Designing an antibody against SdhE

The target is FAD assembly factor SdhE from Gammaproteobacteria, whose residues carry no prefix: MLELDLLLEPFVRQRYAQLDAQTQALYRRLLDCEDQQLFDWFLKKQPVPDTELAAMVGEIQLFQRERELNR

The starting antibody Fv, with heavy (H:) and light (L:) chains each numbered sequentially: VH: EVQLVQSGAEVKKPGESLKISCKGSGYTSTNYWDGWVRQMPGKGLEWMGIIYPGNSDTRYSPSFQGQVTISADKSISTAYLQWSSLKASDTAMYYCARSSLDAIFFHFWGQGTLVTVSS VL: DIVMTQSPDSLAVSLGERATINCKSSQSLSLEGMVVSLLAWYQQKPGQPPKLLIYWAYIRASGVPDRFSGSGSGTDFTLTISSLQAEDVAVYYCQQGINKRLTFGQGTKVEIK

Here is the predicted structure of the unmutated complex.
């Protein structure tokens, strides 16, 4: 899904390689979710039921917010 | 395994300068935030500031802005906390702490550096 | 700055009983568009550095026993120790991280009754 790819690509490019192995695994687990779930969480801002996935979504959202503020 | 090792205890007189250090090991990237936390004798935790060594982005608590200098040398994974002129009220335990995430949660803590400032 | 107020200041609980610590922020700890709260809990045992217990309000840090849990959202958060053990004698702090300007609560001392 193009909207998700555009959202996630900056995080993968700029942060992923520097994360510890546990956090990288959590990101990969997030990507295993259905595109509609990811769309609902990131774009519709719906609650994430799994606490670890919620934390990963929060980290990506903070990255996006910080990047926008530093333009 | 990530470890933060702080420089040793200091006994100083008012008016003297001081620079204490926090060296990280077991970490290969510069994508982390290092923070300094003060704990006065018998008191709670006070956040002093954080630094992102990758670009030296430094953020201070309003209570400590202009009172200390936070700096880093990313080539040796070391953060610094510095006073130009110590006061007796600077007597405290100083902790460094590290977050590897943009949400600042300090997963790693140094052992603390006790600074005593007395005549 | 966002003020973090803990209650109670001190708490005495019998071994094996539940301890509950509350933390209230002066502003919401969820940024617009975020699904979680920027709230952490730390434990500091006598003579030791602080240790992260809970982050993102709910998530136990590595190695933290199951008896520790976090709950709450918005401005009201709770740390619960479901069955107090002797090694849980410590001061507990909440911490917020909105806009990377951190503040700690004043601390809650937990003792055995």
């Amino acid at each position: 899904m193009l909207e998700l790819d555009l959202l996630l690509e900056p995080f993968v490019r700029q942060r992923y390689a520097q994360l510890d192995a546990q956090t990288q695994a959590l990101y990969r687990r997030l990507l295993d979710c259905e595109d509609q779930q990811l769309f609902d969480w990131f774009l519709k801002k719906q609650p994430v039921p799994d606490t670890e996935l919620a934390a990963m979504v929060g980290e990506i959202q903070l990255f996006q917010r910080e990047r926008e503020l530093n333009r | 395994e990530v470890q933060l090792v702080q420089s040793g205890a200091e006994v100083k007189k008012p008016g003297e300068s001081l620079k204490i250090s926090c060296k990280g090991s077991g970490y290969t990237s510069t994508n982390y935030w290092d923070g300094w936390v003060r704990q006065m004798p018998g008191k709670g935790l006070e956040w002093m500031g954080i630094i992102y060594p990758g670009n030296s982005d430094t953020r201070y608590s309003p209570s400590f802005q202009g009172q200390v200098t936070i700096s880093a040398d990313k080539s040796i994974s070391t953060a610094y906390l510095q006073w130009s002129s110590l006061k007796a009220s600077d007597t405290a335990m100083y902790y460094c702490a590290r977050s590897s995430l943009d949400a600042i949660f300090f997963h790693f803590w140094g052992q603390g550096t006790l600074v005593t400032v007395s005549s | 700055d966002i003020v973090m107020t803990q209650s109670p200041d001190s708490l005495a609980v019998s071994l094996g009983e539940r301890a509950t610590i509350n933390c209230k922020s002066s502003q919401s700890l969820s940024l617009e568009g975020m699904v979680v709260s920027l709230l952490a809990w730390y434990q500091q045992k006598p003579g030791q550095p602080p240790k992260l217990l809970i982050y993102w309000a709910y998530i136990r840090a590595s190695g933290v026993p199951d008896r520790f849990s976090g709950s709450g959202s918005g401005t009201d958060f709770t740390l619960t120790i479901s069955s107090l053990q002797a090694e849980d004698v410590a001061v507990y702090y909440c911490q917020q991280g909105i806009n990377k300007r951190l503040t700690f609560g004043q601390g809650t001392k937990v003792e055995i009754k």

All structures and binding outcomes here are computed, not measured, and may be mistaken.

1. What happens on swapping L:Gly33 to Arg in CDR-L1, where the glycine's backbone hydrogen-bonds to Gln61? The variant ranks far lower than the parent sequence, the best design so far. No reliable pose emerges, but a long, positive side chain may be unwelcome near Lys45.

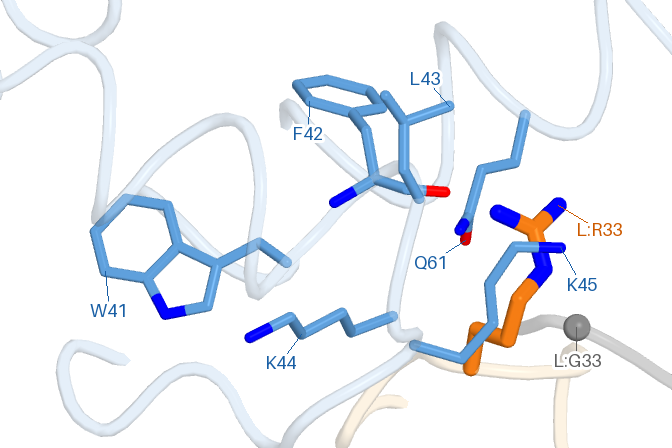
L:Gly33 to Arg, overlaid on the parent pose near Lys45 and Gln61, with the old side chain gray, the new one orange and target residues blue. Each close-up shows one of several predicted models, with close polar atoms joined by dashes; a bond that most other predictions lack is treated as absent in the text.

2. How does H:Leu101 to Val fare in CDR-H3, where the leucine rests against Glu59? It ranks lower. Valine lies against Arg15 instead, and the backbone hydrogen bonds from H:Asp102 and H:Ala103 to Glu59 disappear, suggesting that the loop has shifted.

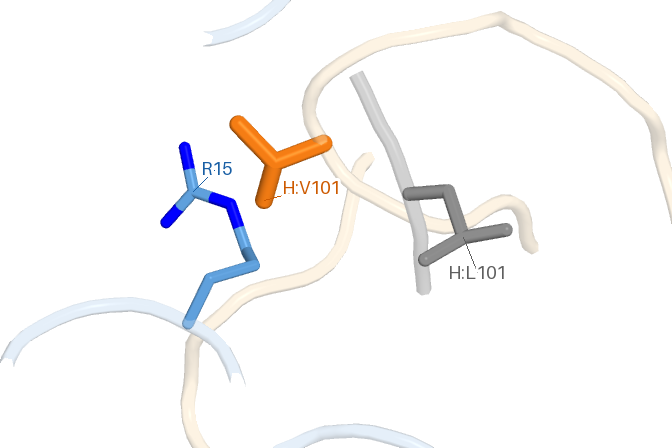
H:Leu101 to Val beside Arg15, with the old binder overlaid on the new pose.

3. What about H:Ala103 to Gly, at a residue whose backbone hydrogen-bonds to Glu59? This trial ranks far lower, and its binding pose is uncertain. Glycine could make the same bond, so the cost may come from a floppier loop or the missing methyl group.

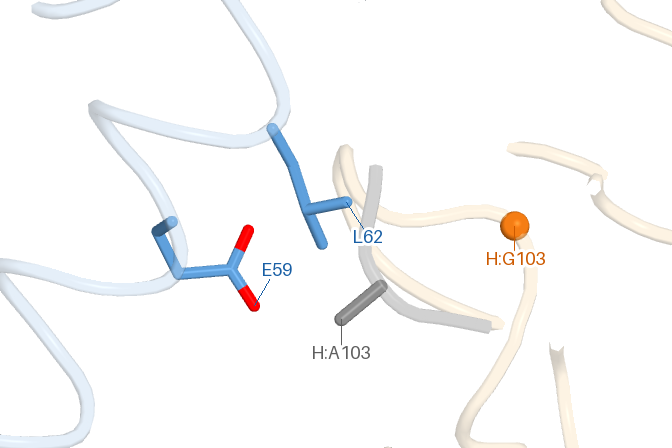
H:Ala103 to Gly, overlaid on the parent pose near Glu59 and Leu62.

4. L:Val35 nestles against Val57; what does swapping L:Val35 to Thr do? The design ranks higher and becomes the parent sequence. Threonine touches Lys45 and hydrogen-bonds to Gln61 through both backbone and side chain, while L:Gly33 gives up its bond there. L:Glu32 gains a backbone bond to Arg65. Adding a hydroxyl within valine's shape probably suits this partly polar spot.

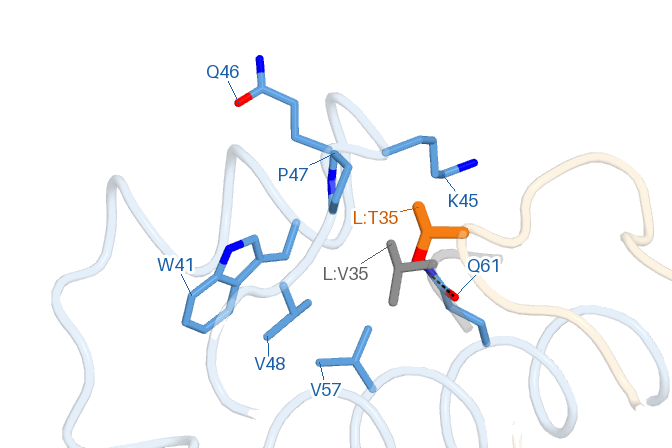
L:Val35 to Thr among Lys45, Val57 and Gln61.

5. What follows from combining H:Ala103 to Gly, L:Leu31 to Phe and L:Gly33 to Leu? The old residues respectively bond to Glu59, lean on Arg65 and graze Lys45 and Gln61. The combination ranks far lower, with no dependable pose. H:Gly103 was costly alone and may be enough to explain this.

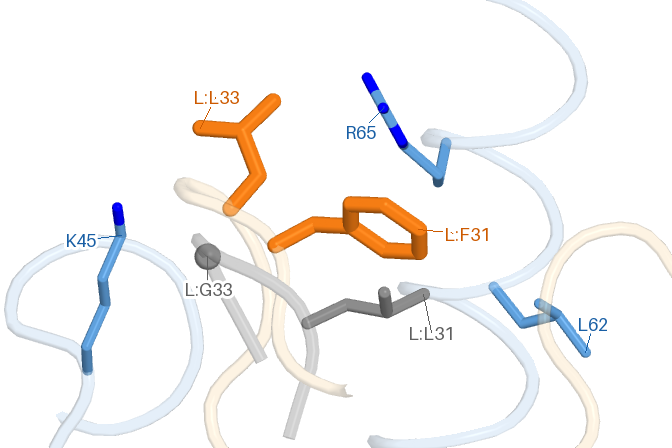
L:Gly33 to Leu and L:Leu31 to Phe near Lys45, Leu62 and Arg65.

6. How does H:Asp102 to Asn compare? The aspartate forms a salt bridge with Arg15, touches Leu62 and bonds to Glu59 through its backbone, but sits near the like charges of Glu59 and Glu66. The swap ranks lower. Asparagine hydrogen-bonds to Glu59, but the salt bridge and H:Ala103's bond are gone, losses that may outweigh the relief from repulsion.

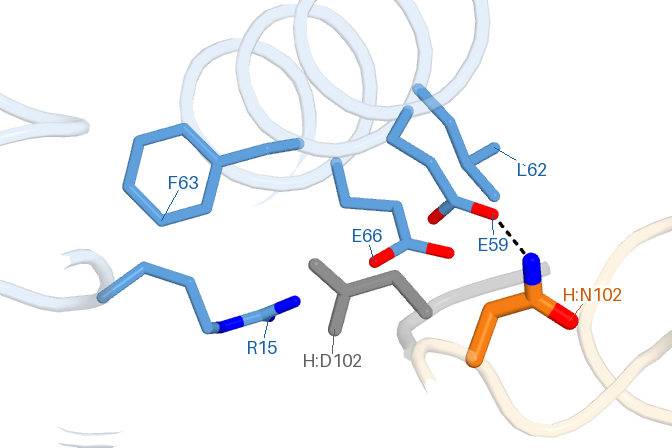
H:Asp102 to Asn among Arg15, Glu59 and Glu66.

7. What is the effect of L:Glu32 to Val, where the backbone bonds to Arg65? The result ranks far lower, and the model cannot place it with confidence. Branched valine may distort the loop, or the negative charge near Arg65 may be missed.

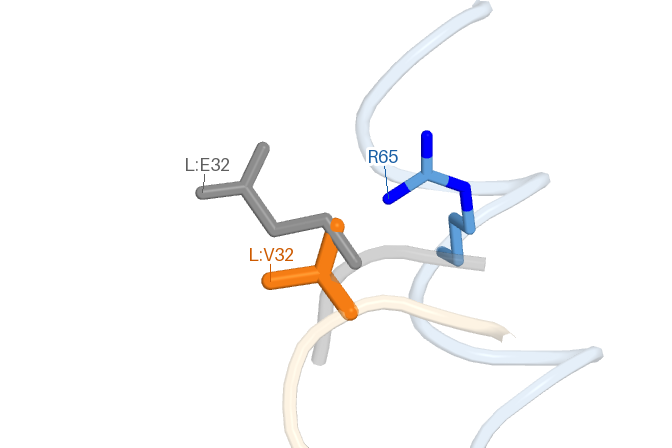
L:Glu32 to Val, overlaid on the parent pose beside Arg65.

8. What comes of pairing L:Gly33 to Glu with L:Val36 to Tyr? The glycine only brushes Lys45 and Gln61, and the valine Gly58. Together the swaps rank higher, and both enter the parent sequence. Tyrosine reaches Ala54 and hydrogen-bonds to the Val48 backbone, while glutamate lightly touches Lys45, Gln61 and Arg65. L:Asn99 gains a bond to Arg65, although the H:Asp102 salt bridge and H:Ala103 bond are lost. Tyrosine's reach and glutamate's complementary charge could both help; neither is tested alone.

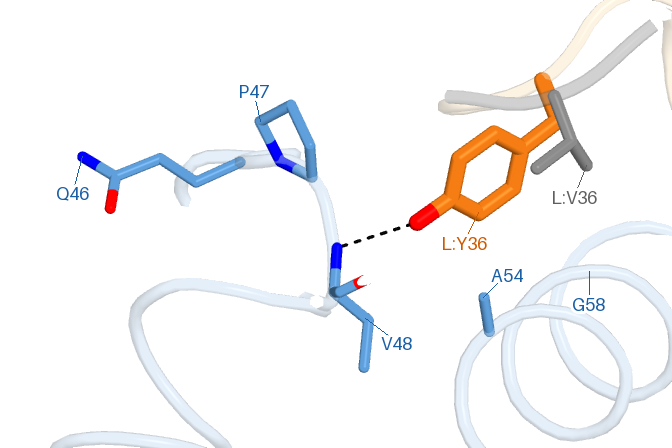
L:Val36 to Tyr near Val48, Ala54 and Gly58.

9. Where do L:Leu31 to Gly and L:Lys100 to Phe lead? The leucine lies against Arg65, and the lysine, in CDR-L3, forms a salt bridge with Glu66. This pair ranks lower. Glycine scarcely reaches Arg65, and phenylalanine touches Glu66 without balancing its charge. Either loss could be responsible.

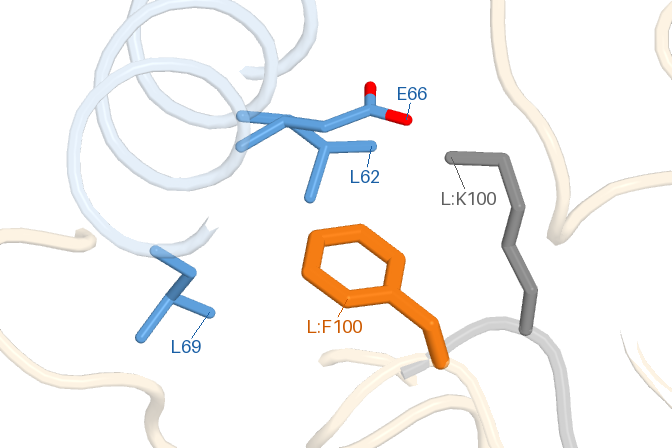
L:Lys100 to Phe near Leu62, Glu66 and Leu69.

10. What if H:Asp102 to Ala, L:Glu33 to Gly and L:Lys100 to Gly come together? The aspartate sits against like-charged Glu59, the glutamate skims Lys45, Gln61 and Arg65, and the lysine pairs with Glu66. The trio ranks far lower. Alanine makes a backbone bond to Glu59 and L:Gly33 remains peripheral, but L:Gly100 has no lasting contact and L:Asn99 releases Arg65. The missing salt bridge is a plausible cause, though not an isolated one.

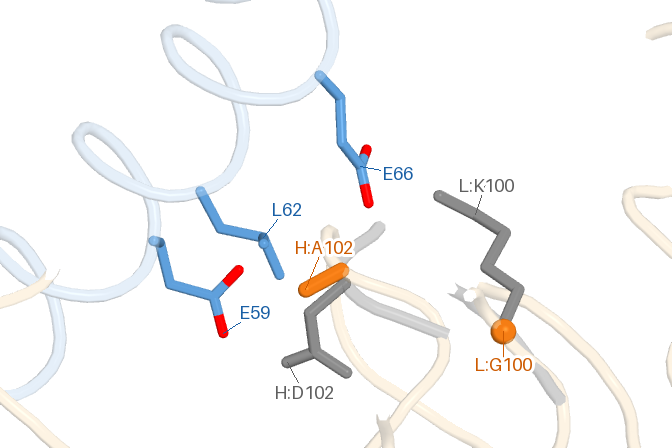
H:Asp102 to Ala and L:Lys100 to Gly near Glu59, Leu62 and Glu66.

11. How do L:Leu31 to Trp and L:Ile59 to Phe perform? The leucine meets Arg65, while the isoleucine, in CDR-L2, covers Thr51, Ala54 and Ala55. The variant ranks far lower. Tryptophan still meets Arg65, but L:Asn99's bond to it vanishes, and phenylalanine loses Ala55. One or both rings may fit these helical surfaces poorly.

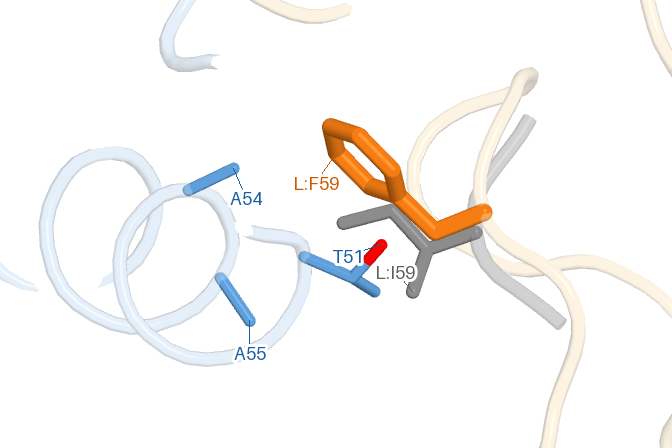
L:Ile59 to Phe beside Thr51, Ala54 and Ala55.

12. What results from H:Leu101 to Ile with L:Tyr36 to Lys? The leucine now contacts Arg15 and Gln18, and the tyrosine holds Val48 and Ala54. The design ranks far lower and yields no trustworthy pose. Replacing a well-seated ring with a flexible, charged chain seems the more disruptive swap.

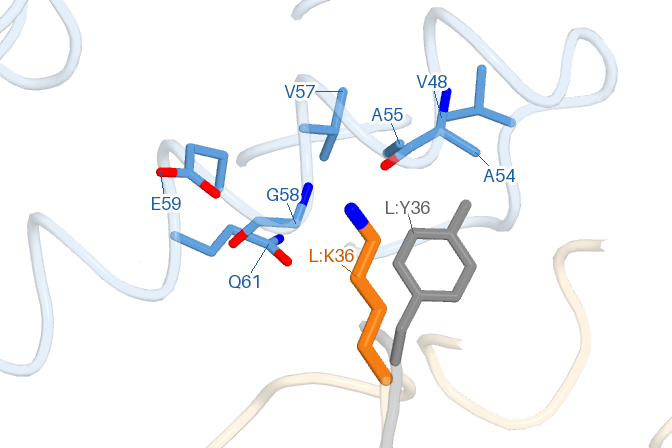
L:Tyr36 to Lys, overlaid on the parent pose near Val48, Ala54 and Gly58.

13. And H:Leu101 to Ile alongside H:Asp102 to Gly and L:Tyr58 to Phe? The leucine contacts Arg15 and Gln18, the aspartate abuts Glu59, and the tyrosine grazes Val48 and Ala54. This set ranks higher, and all three swaps join the parent sequence. Isoleucine keeps leucine's contacts, and the other two touch only lightly. H:Ala103 regains its bond to Glu59, and L:Leu38 meets Leu62 again. Removing an acid beside Glu59 may help, although Asn and Ala removed it in lower-ranking designs, so glycine's flexibility or the companion swaps may matter. Isoleucine's acceptance here also points to L:Lys36 as the problem in trial 12.

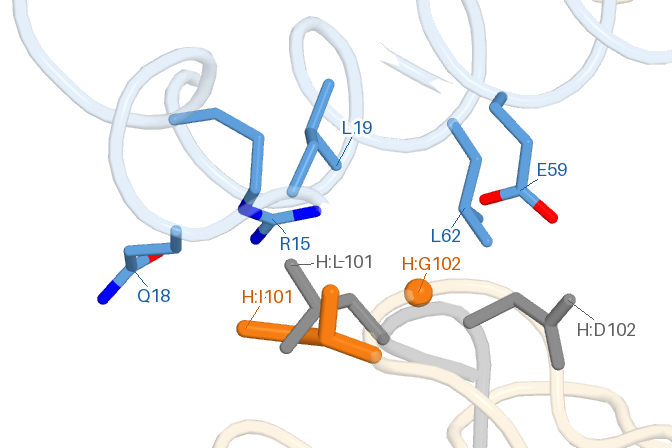
H:Leu101 to Ile and H:Asp102 to Gly near Arg15, Gln18 and Glu59.

14. What does H:Asn31 to Gln change in CDR-H1, where asparagine touches Gln18 and bonds to its backbone? The two rank about level, so the parent sequence stays. The longer amide keeps the contact but drops the bond, which therefore seems dispensable.

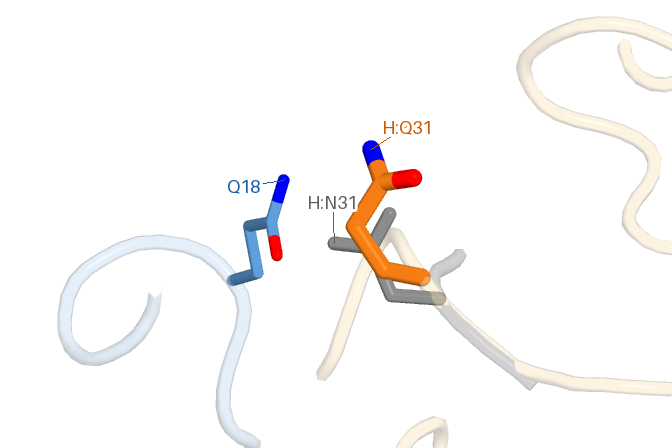
H:Asn31 to Gln beside Gln18.

15. How do L:Thr35 to Val and L:Lys100 to Gly work out, given threonine's bonds to Gln61 and lysine's bridge to Glu66? They rank far lower. Valine touches Lys45 and keeps only the backbone bond, while glycine loses Glu66. A new salt bridge from L:Glu33 to Lys45 evidently cannot compensate. Trial 4 suggests that the missing hydroxyl accounts for some of the drop.

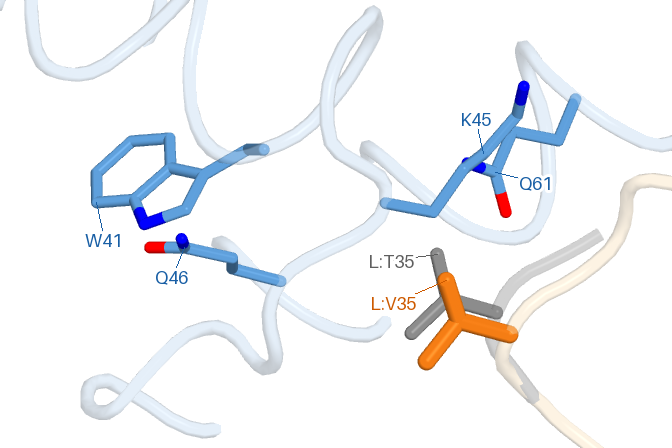
L:Thr35 to Val near Lys45 and Gln61.

16. What happens with H:Ser29 to Pro, L:Leu31 to Ile and L:Leu38 to Pro? The serine bonds to the Gln18 backbone and touches Asp20, and the leucines meet Arg65 and Leu62 respectively. The outcome ranks far lower. Isoleucine retains Arg65, but neither proline holds a contact, and H:Ile101 leaves Arg15 and Gln18. Proline's rigid backbone may reshape either loop.

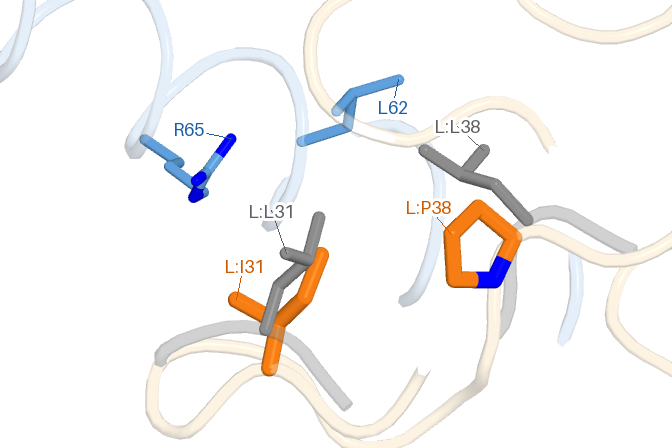
L:Leu31 to Ile and L:Leu38 to Pro near Leu62 and Arg65.

The best design comes from trial 13 and ranks far higher than the start, with a confidently predicted interface. It carries H:Ile101, H:Gly102, L:Glu33, L:Thr35, L:Tyr36 and L:Phe58: VH: EVQLVQSGAEVKKPGESLKISCKGSGYTSTNYWDGWVRQMPGKGLEWMGIIYPGNSDTRYSPSFQGQVTISADKSISTAYLQWSSLKASDTAMYYCARSSIGAIFFHFWGQGTLVTVSS VL: DIVMTQSPDSLAVSLGERATINCKSSQSLSLEEMTYSLLAWYQQKPGQPPKLLIYWAFIRASGVPDRFSGSGSGTDFTLTISSLQAEDVAVYYCQQGINKRLTFGQGTKVEIK

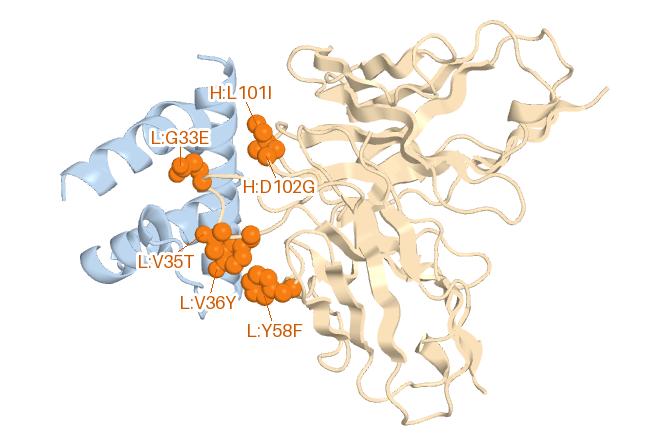
The final complex, with the target pale blue, the binder pale orange and side chains that differ from the start as orange spheres.

The predictions favor a binder that follows the helix from Thr51 to Glu66, mainly through its light chain. Nonpolar side chains cover much of it: L:Ile59 on Thr51, Ala54 and Ala55, L:Trp56 on Ala55, Gly58 and Glu59, L:Met34 and L:Leu38 on Leu62, and L:Leu31 on Arg65. Polar partners complete the fit: a small hydroxyl at L:35 for Gln61, a tyrosine at L:36 reaching the Val48 backbone, and a positive charge at L:100 for Glu66. On the heavy chain, H:Ala103 bonds to Glu59 next to a flexible H:Gly102, H:Ile101 lies on Arg15 and Gln18, and small polar H:Ser29 and H:Asn31 meet Gln18.

Single swaps argue against Arg at L:33, Val at L:32 or H:101, Asn at H:102 and Gly at H:103. With less certainty, because they come only in combinations, the predictions also discourage removing L:Lys100, Lys at L:36, aromatic rings at L:31 or L:59, and proline at H:29 or L:38.